Side-chain replacements in a minibinder against the S4 domain of SVR1

The binder covers a long stretch of its target's surface, from the end of a helix, across several short strands and their connecting loops, to an extended and largely hydrophobic C-terminal tail. The target is the S4 RNA-binding domain of SVR1, a putative chloroplast ribosomal large subunit pseudouridine synthase from Arabidopsis thaliana. All structures and binding changes described here are computed, and none was measured in the lab.

Target sequence: QRLSKVLAAAGVASRRTSEELIFDGKVTVNGILCNTPQTRVDPSRDIIYVNGNRIPKKLPPKVYFALNKP

Starting binder, 92 residues: MMRYVKIIRIRSRNEKKLEEFFELMYDVFARDLPVFKDGFWTVELPIILSNVSEKRAARIIRNFVDIYRKKIKEGLSELGNDYELRISVRKQ

Backbone model:
Amino acid sequence: QRLSKVLAAAGVASRRTSEELIFDGKVTVNGILCNTPQTRVDPSRDIIYVNGNRIPKKLPPKVYFALNKP
Amino acid sequence: MMRYVKIIRIRSRNEKKLEEFFELMYDVFARDLPVFKDGFWTVELPIILSNVSEKRAARIIRNFVDIYRKKIKEGLSELGNDYELRISVRKQ
Repeated sequence: QRLSKVLAAAGVASRRTSEELIFDGKVTVNGILCNTPQTRVDPSRDIIYVNGNRIPKKLPPKVYFALNKP
Repeated sequence: MMRYVKIIRIRSRNEKKLEEFFELMYDVFARDLPVFKDGFWTVELPIILSNVSEKRAARIIRNFVDIYRKKIKEGLSELGNDYELRISVRKQ
């Protein structure tokens, strides 16, 4: 599915406004900035942030790790 | 296509809270683990922009950095001011 359509379907903004958010560098897919509204994404697998907020807003499972200095 | 790297460097005396912060931000940081070098925990994240002028790229990068700075400061809020945060962007 197109990223802009996914954002609109999630209620983030209208289709047009969602494209503007993407063009403005306010959307990440899997932690990587995406500025192309036509980018194909899978909303069930891909992690999408808009203005720093996860879409959908359900929290992912917590991941544990330890920082190790060399 | 224009390629940049966003470089996020964080240090704090409170390493326990910093560890918790990186756990919280794991997905935001593209599931990259921070690397400790030169006194900072460092994450480098690629930025790849398509079909933009250099002027527009600079605006997009500023917006992106501003969003990350706000998100990082929110995640570090329990530390008050007991951390140092540096964010830079390098063209590749």

In the starting model, the binder's first helix lies along the target's tail and reaches target I47, Y49 and R54. Its third strand runs beside target I32 to N35, and its second helix covers the region around target D24. Each trial makes one replacement in the parent sequence, meaning the best binder so far.

The first trial is L18→F, which is predicted to leave binding about the same as in the starting design. Binder L18, in the first helix, only grazes target L67, and phenylalanine finds no lasting contact. Elsewhere the binder gains a backbone hydrogen bond with target L33 and loses a salt bridge with target D24, among other shifts, with no net benefit. Leucine stays.

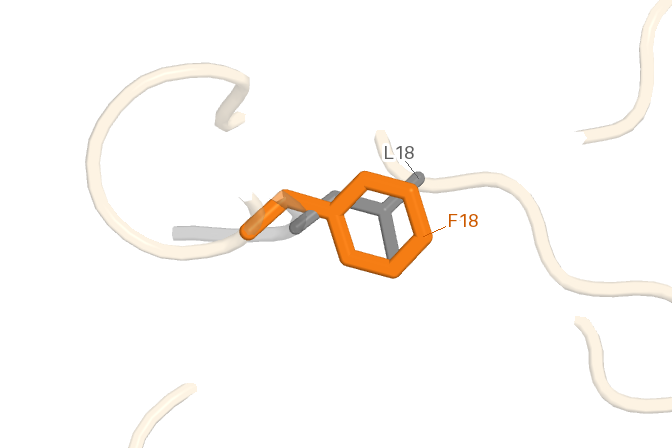
Close-up of L18→F, with the old side chain gray and the new one orange; target residues, blue in close-ups, are too distant to be drawn here. In every panel, a dashed line is a polar contact in that particular model; the description keeps to bonds found in a majority of the models.

Applied to this binder, I60→Y is predicted to be detrimental to binding. Binder I60, in the second helix, rests against target D24. The variant cannot be placed reliably on the target, so there are no new contacts to interpret. A tyrosine ring may simply be too large for the space, and isoleucine is kept.

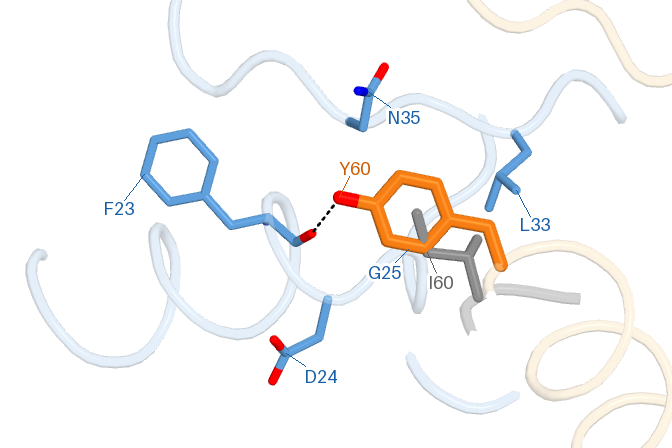
Binder I60→Y, shown with target F23, D24, G25, L33 and N35.

Incorporating F64→N is expected to boost affinity greatly. Binder F64, in the second helix, lies against target T28 and L33. Asparagine keeps the L33 contact and hydrogen-bonds to the backbone of target G25. Among the changes elsewhere, binder I47 now meets target L33 and binder R31 meets target I47. A small amide plausibly suits this exposed loop backbone better than a bulky ring does. This variant becomes the parent sequence.

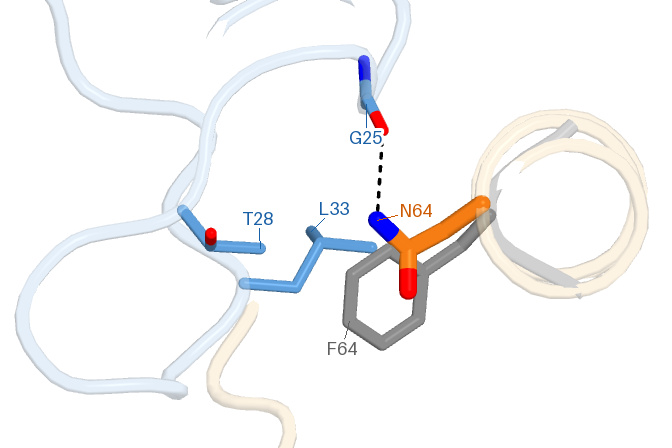
Binder F64→N, shown with target G25, T28 and L33.

Against the new parent sequence, L18→R is predicted to make a much poorer binder. Arginine gives up leucine's faint contact with target L67 and finds no steady partner. Binder E15 loses its salt bridge with target K69, and binder E19 loses its contact with target A66 and its hydrogen bond to target L67. A charge at this hydrophobic position probably disturbs how the first helix meets the tail, so the replacement is dropped.

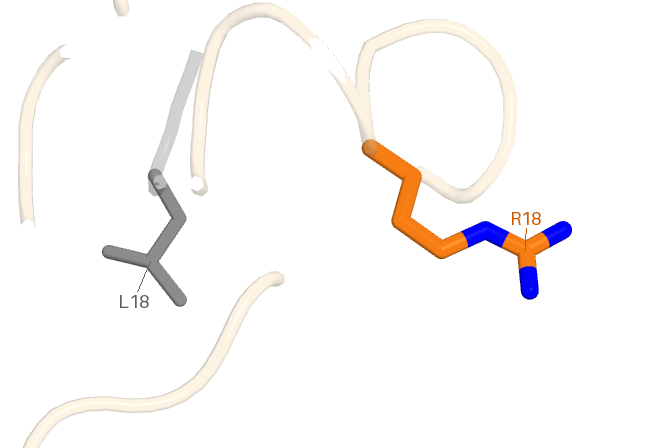
Binder L18→R, with the old binder laid onto the new pose and no target residue near enough to draw.

In the next trial, I67→V is predicted to be about neutral for binding. Binder I67, in the second helix, touches target K26 and N51, whereas the shorter valine only brushes target N51 and G52. The salt bridge from binder R59 to target D24 disappears, as do the hydrogen bonds from binder N63 and N64 to the target backbone. The contacts do not explain why this costs so little. Isoleucine remains.

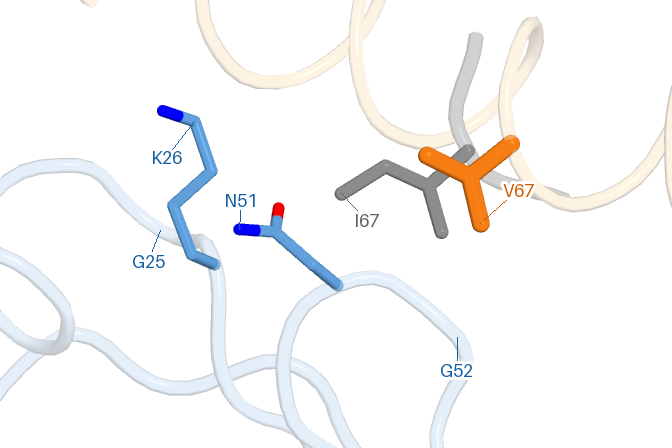
Binder I67→V, shown with target G25, K26, N51 and G52.

Incorporating E19→L is not expected to alter affinity appreciably. Binder E19, in the first helix, lies against target A66 and L67 and hydrogen-bonds to the L67 backbone. Leucine holds none of these contacts, and binder F22 and P34 also lose touch with target L67. The glutamate apparently contributes less than its contacts suggest, but the parent sequence is unchanged.

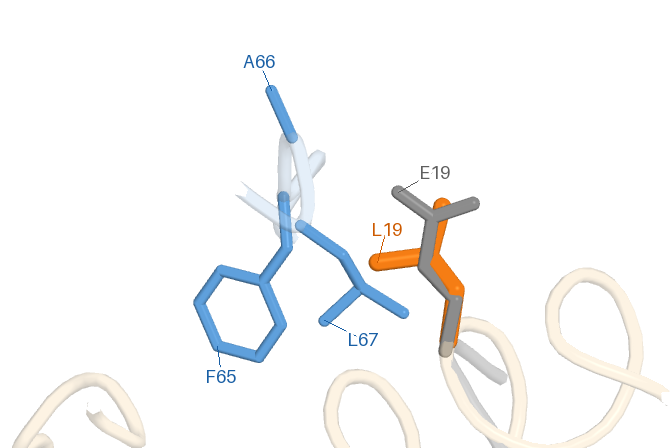
Binder E19→L, shown with target F65, A66 and L67.

Against the parent sequence, I67→N is predicted to give a poorer binder. Asparagine loses isoleucine's contacts with target K26 and N51 and makes no stable ones of its own. The same polar links to target D24 and G25 vanish as with valine, so they cannot account for the difference. More likely this position needs some hydrophobic surface, which valine still offers. Isoleucine is retained.

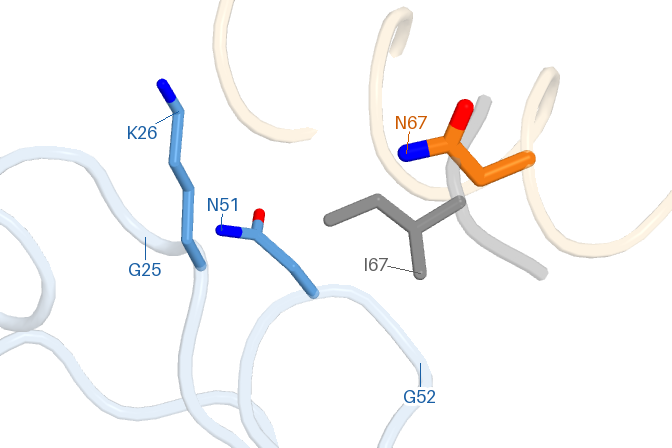
Binder I67→N, shown with target G25, K26, N51 and G52.

Applied to this binder, N64→M is predicted to be strongly detrimental. Methionine gives up the hydrogen bond to target G25 and settles against target T28 and L33, just as phenylalanine does. Two larger nonpolar side chains thus fare far worse than asparagine, which suggests that the site prefers something compact and polar. N64 stays.

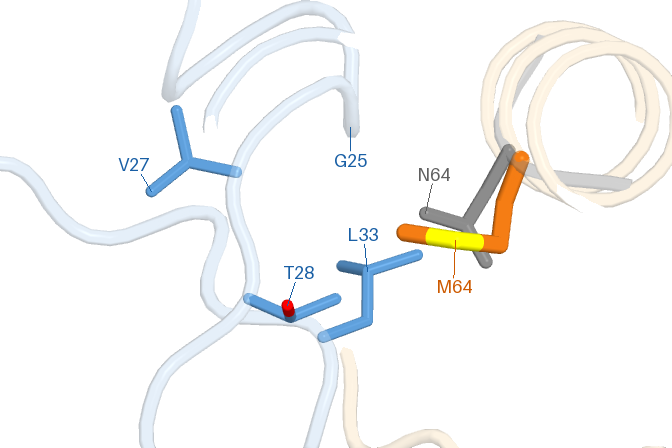
Binder N64→M, shown with target G25, V27, T28 and L33.

Incorporating E19→G is expected to leave affinity about where it is. With no side chain, the position loses its contacts with target A66 and L67, and binder P34 again parts from target L67. Since both leucine and glycine are tolerated, the glutamate's hydrogen bond seems dispensable. The replacement brings no gain and is not adopted.

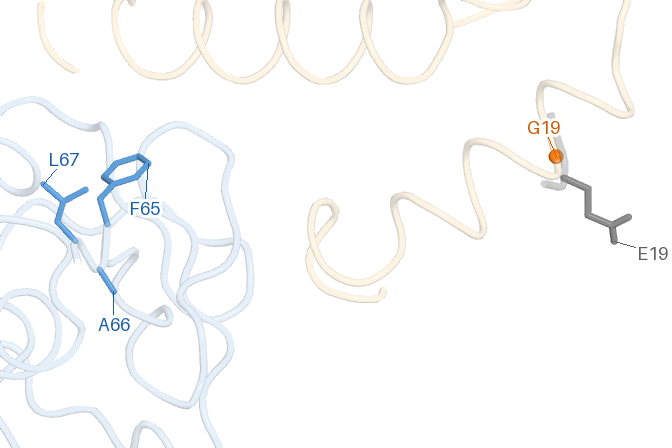
Binder E19→G, shown with target F65, A66 and L67.

Against the parent sequence, Y68→T is predicted to leave a far poorer binder. In the parent, binder Y68 reaches from the second helix to target T28, while threonine makes no lasting contact. Binder N63 and N64 also lose their hydrogen bonds to the target, and binder I67 leaves target K26. The ring may brace this whole stretch of helix, and threonine's low helix propensity could add to the cost. Tyrosine is kept.

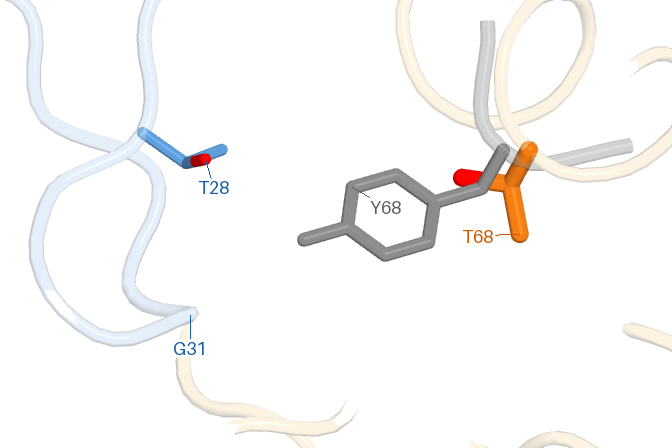
Binder Y68→T, shown with target T28 and G31.

In the third strand, P46→F is predicted to be neutral for binding. Proline and phenylalanine both lie against target I32 and make a main-chain hydrogen bond with target L33. Binder E23 and Y26 pick up contacts with the target's tail, to no evident benefit. The backbone pairing may matter more here than the side chain. Proline remains.

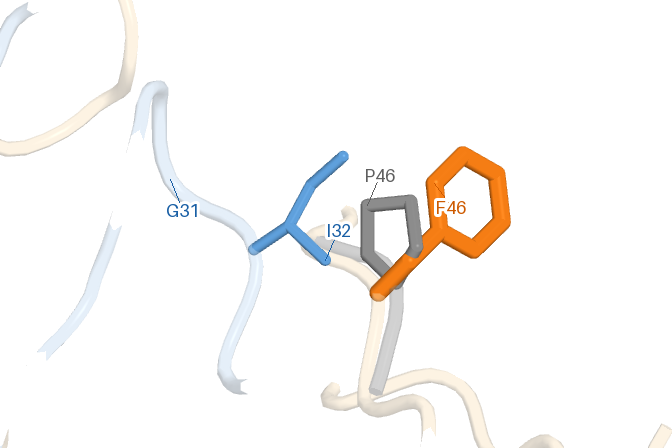
Binder P46→F, shown with target G31 and I32.

Incorporating A30→G is expected to boost affinity. This binder position lies in the loop after the first helix, and either residue only skims target N30 and G31. The polar links from binder R59, N63 and N64 to target D24 and G25 are actually lost, so the contacts do not explain the gain. Glycine might let the loop adopt a more comfortable conformation. G30 joins N64 in the parent sequence.

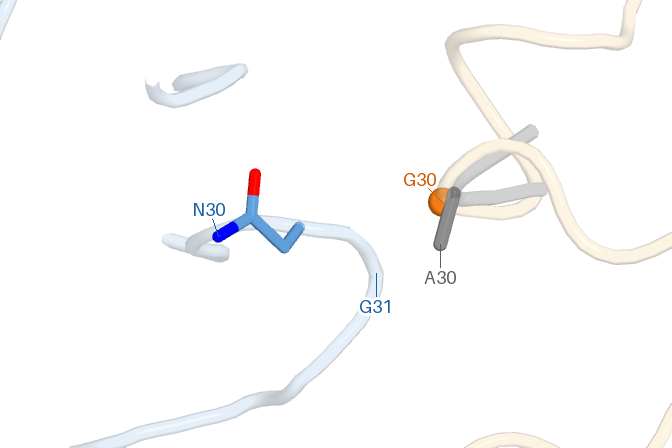
Binder A30→G, shown with target N30 and G31.

Against this updated parent sequence, L45→M is predicted to make a poorer binder. Both side chains extend from the third strand onto target G31. Binder D27 stops pressing against target R54, while the second helix regains contacts with target D24 and K26. These mixed changes give no clear cause, though branched leucine may fit more firmly than flexible methionine. Leucine stays.

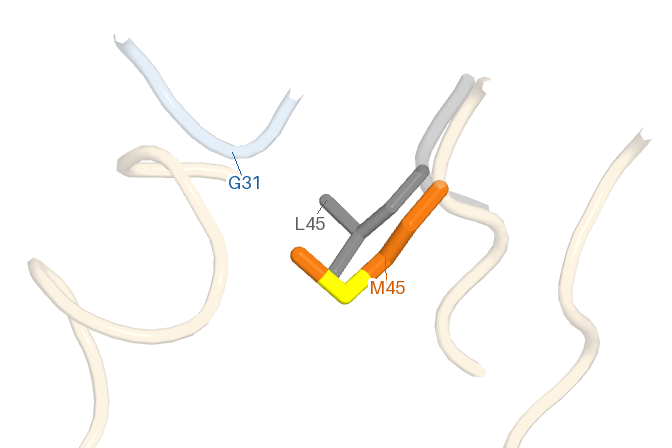
Binder L45→M, shown with target G31.

Applied to this binder, F36→W is predicted to be roughly neutral. Binder F36, in the second strand, rests on target K69 and P70 at the tip of the tail, and tryptophan does the same. Either ring presumably covers the proline and the aliphatic part of the lysine well enough. Phenylalanine is retained.

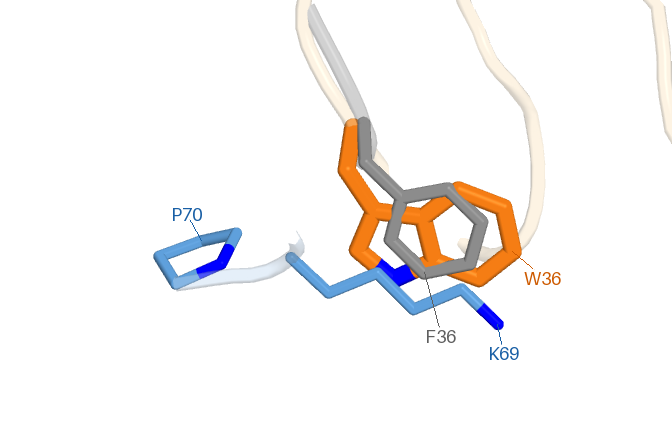
Binder F36→W, shown with target K69 and P70.

Incorporating I48→L is not expected to change affinity noticeably. Both isomers, in the binder's third strand, contact target I32 and keep the main-chain hydrogen bond with target L33. As at binder position 46, a hydrophobic exchange that preserves strand pairing seems to be tolerated. The parent sequence keeps isoleucine.

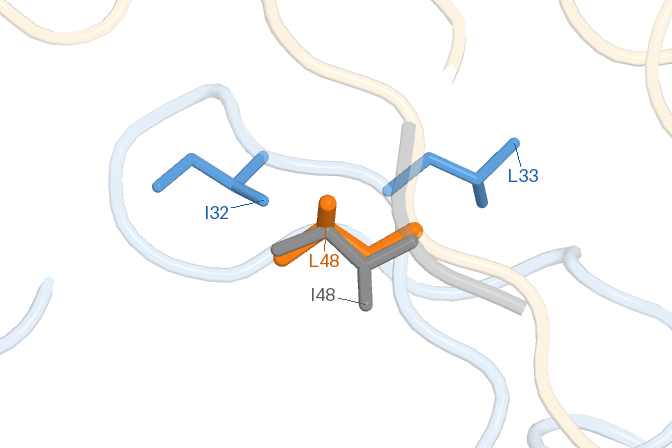
Binder I48→L, shown with target I32 and L33.

Against the parent sequence, L49→E is predicted to give a much poorer binder. Binder L49 sits against target N35 at the end of the third strand. No trustworthy bound arrangement emerges for the variant, so any explanation is tentative. A charge in a partly buried spot could upset either the interface or the binder's own fold. The replacement is dropped.

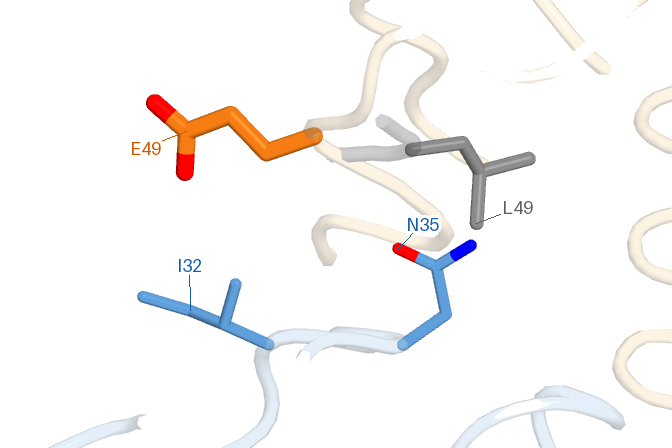
Binder L49→E, with the variant laid onto the earlier design's pose beside target I32 and N35.

Applied to this binder, W41→Y is predicted to be about neutral for binding. Binder W41, in the third strand, spans target L67, N68 and K69. Tyrosine reaches only target L67, against which binder L18 now also settles. The smaller ring seems to preserve the part of the contact that matters, but tryptophan stays.

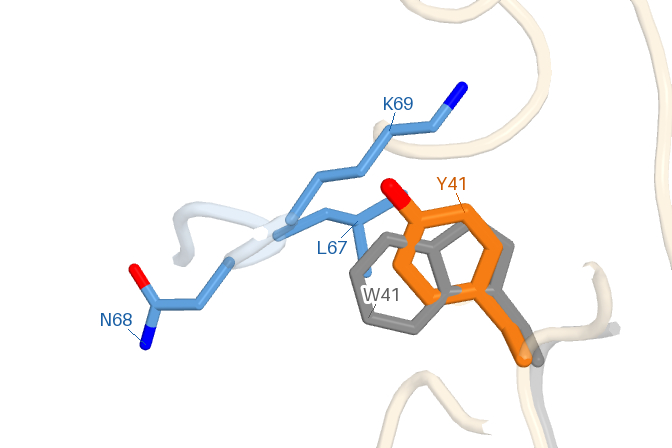
Binder W41→Y, shown with target L67, N68 and K69.

Incorporating W41→M is expected to reduce affinity. Methionine keeps no steady hold on target L67, N68 or K69, and binder D27 no longer presses against target R54. Taken with the tyrosine result, this suggests that the position needs a broad aromatic face to support the tail. Tryptophan is again retained.

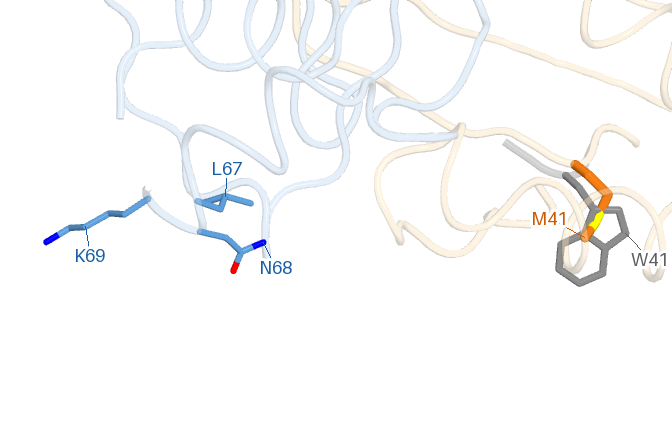
Binder W41→M, shown with target L67, N68 and K69.

Against the parent sequence, V28→F is predicted to make a far better binder. Binder V28, at the end of the first helix, touches target Y49. Phenylalanine keeps that contact, and its backbone now hydrogen-bonds to the same tyrosine. Binder N63 and N64 recover their hydrogen bonds to the target backbone, and binder I67 returns to target K26. Contact between the two aromatic rings may seat the binder more snugly overall. The replacement is carried forward.

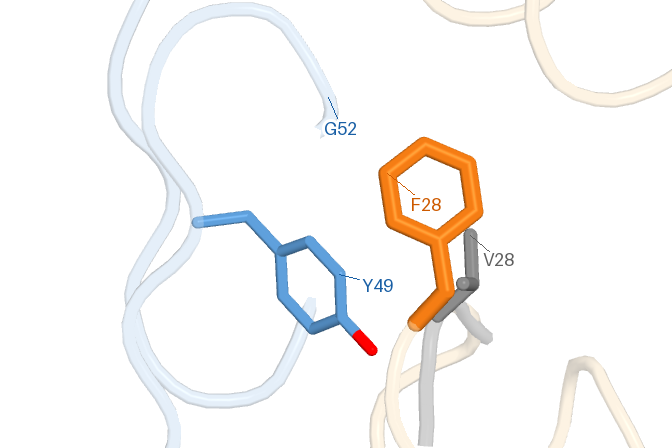
Binder V28→F, shown with target Y49 and G52.

The best design overall combines V28→F, A30→G and F64→N. Its interface is modelled with confidence, and it is predicted to bind far better than the starting design.

Final binder: MMRYVKIIRIRSRNEKKLEEFFELMYDFFGRDLPVFKDGFWTVELPIILSNVSEKRAARIIRNNVDIYRKKIKEGLSELGNDYELRISVRKQ

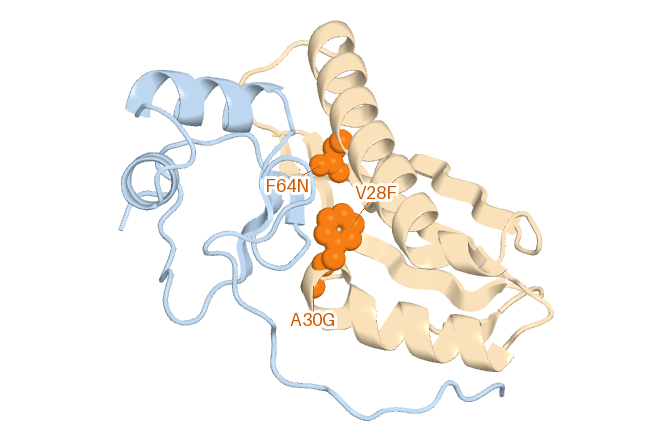
The whole final complex, with the target pale blue, the binder pale orange and the side chains that differ from the start as orange spheres.

For this target, the predictions favor a binder that holds the folded domain and the tail together. On the folded domain, they favor an aromatic residue at binder position 28 against target Y49, tyrosine at binder 68 against target T28, and a compact polar asparagine at binder 64 beside the backbone of target G25. In the binder's second helix, isoleucine suits position 60 and either isoleucine or valine suits 67. Glycine is preferred to alanine in its loop at position 30, for reasons the contacts leave open.

Along the binder's third strand, the predictions favor leucine at 45 and 49, while 46 and 48 accept the hydrophobic alternatives tried, which preserve backbone pairing with target L33. Against the tail, they favor an aromatic ring at binder 41 and a hydrophobic residue at binder 18. Either phenylalanine or tryptophan serves at binder 36, and binder 19 is permissive. The binder changes predicted to weaken binding, and so best avoided, are a charge such as arginine at 18 or glutamate at 49, tyrosine at 60, large nonpolar residues at 64, small polar ones at 67 or 68, and methionine at 41 or 45.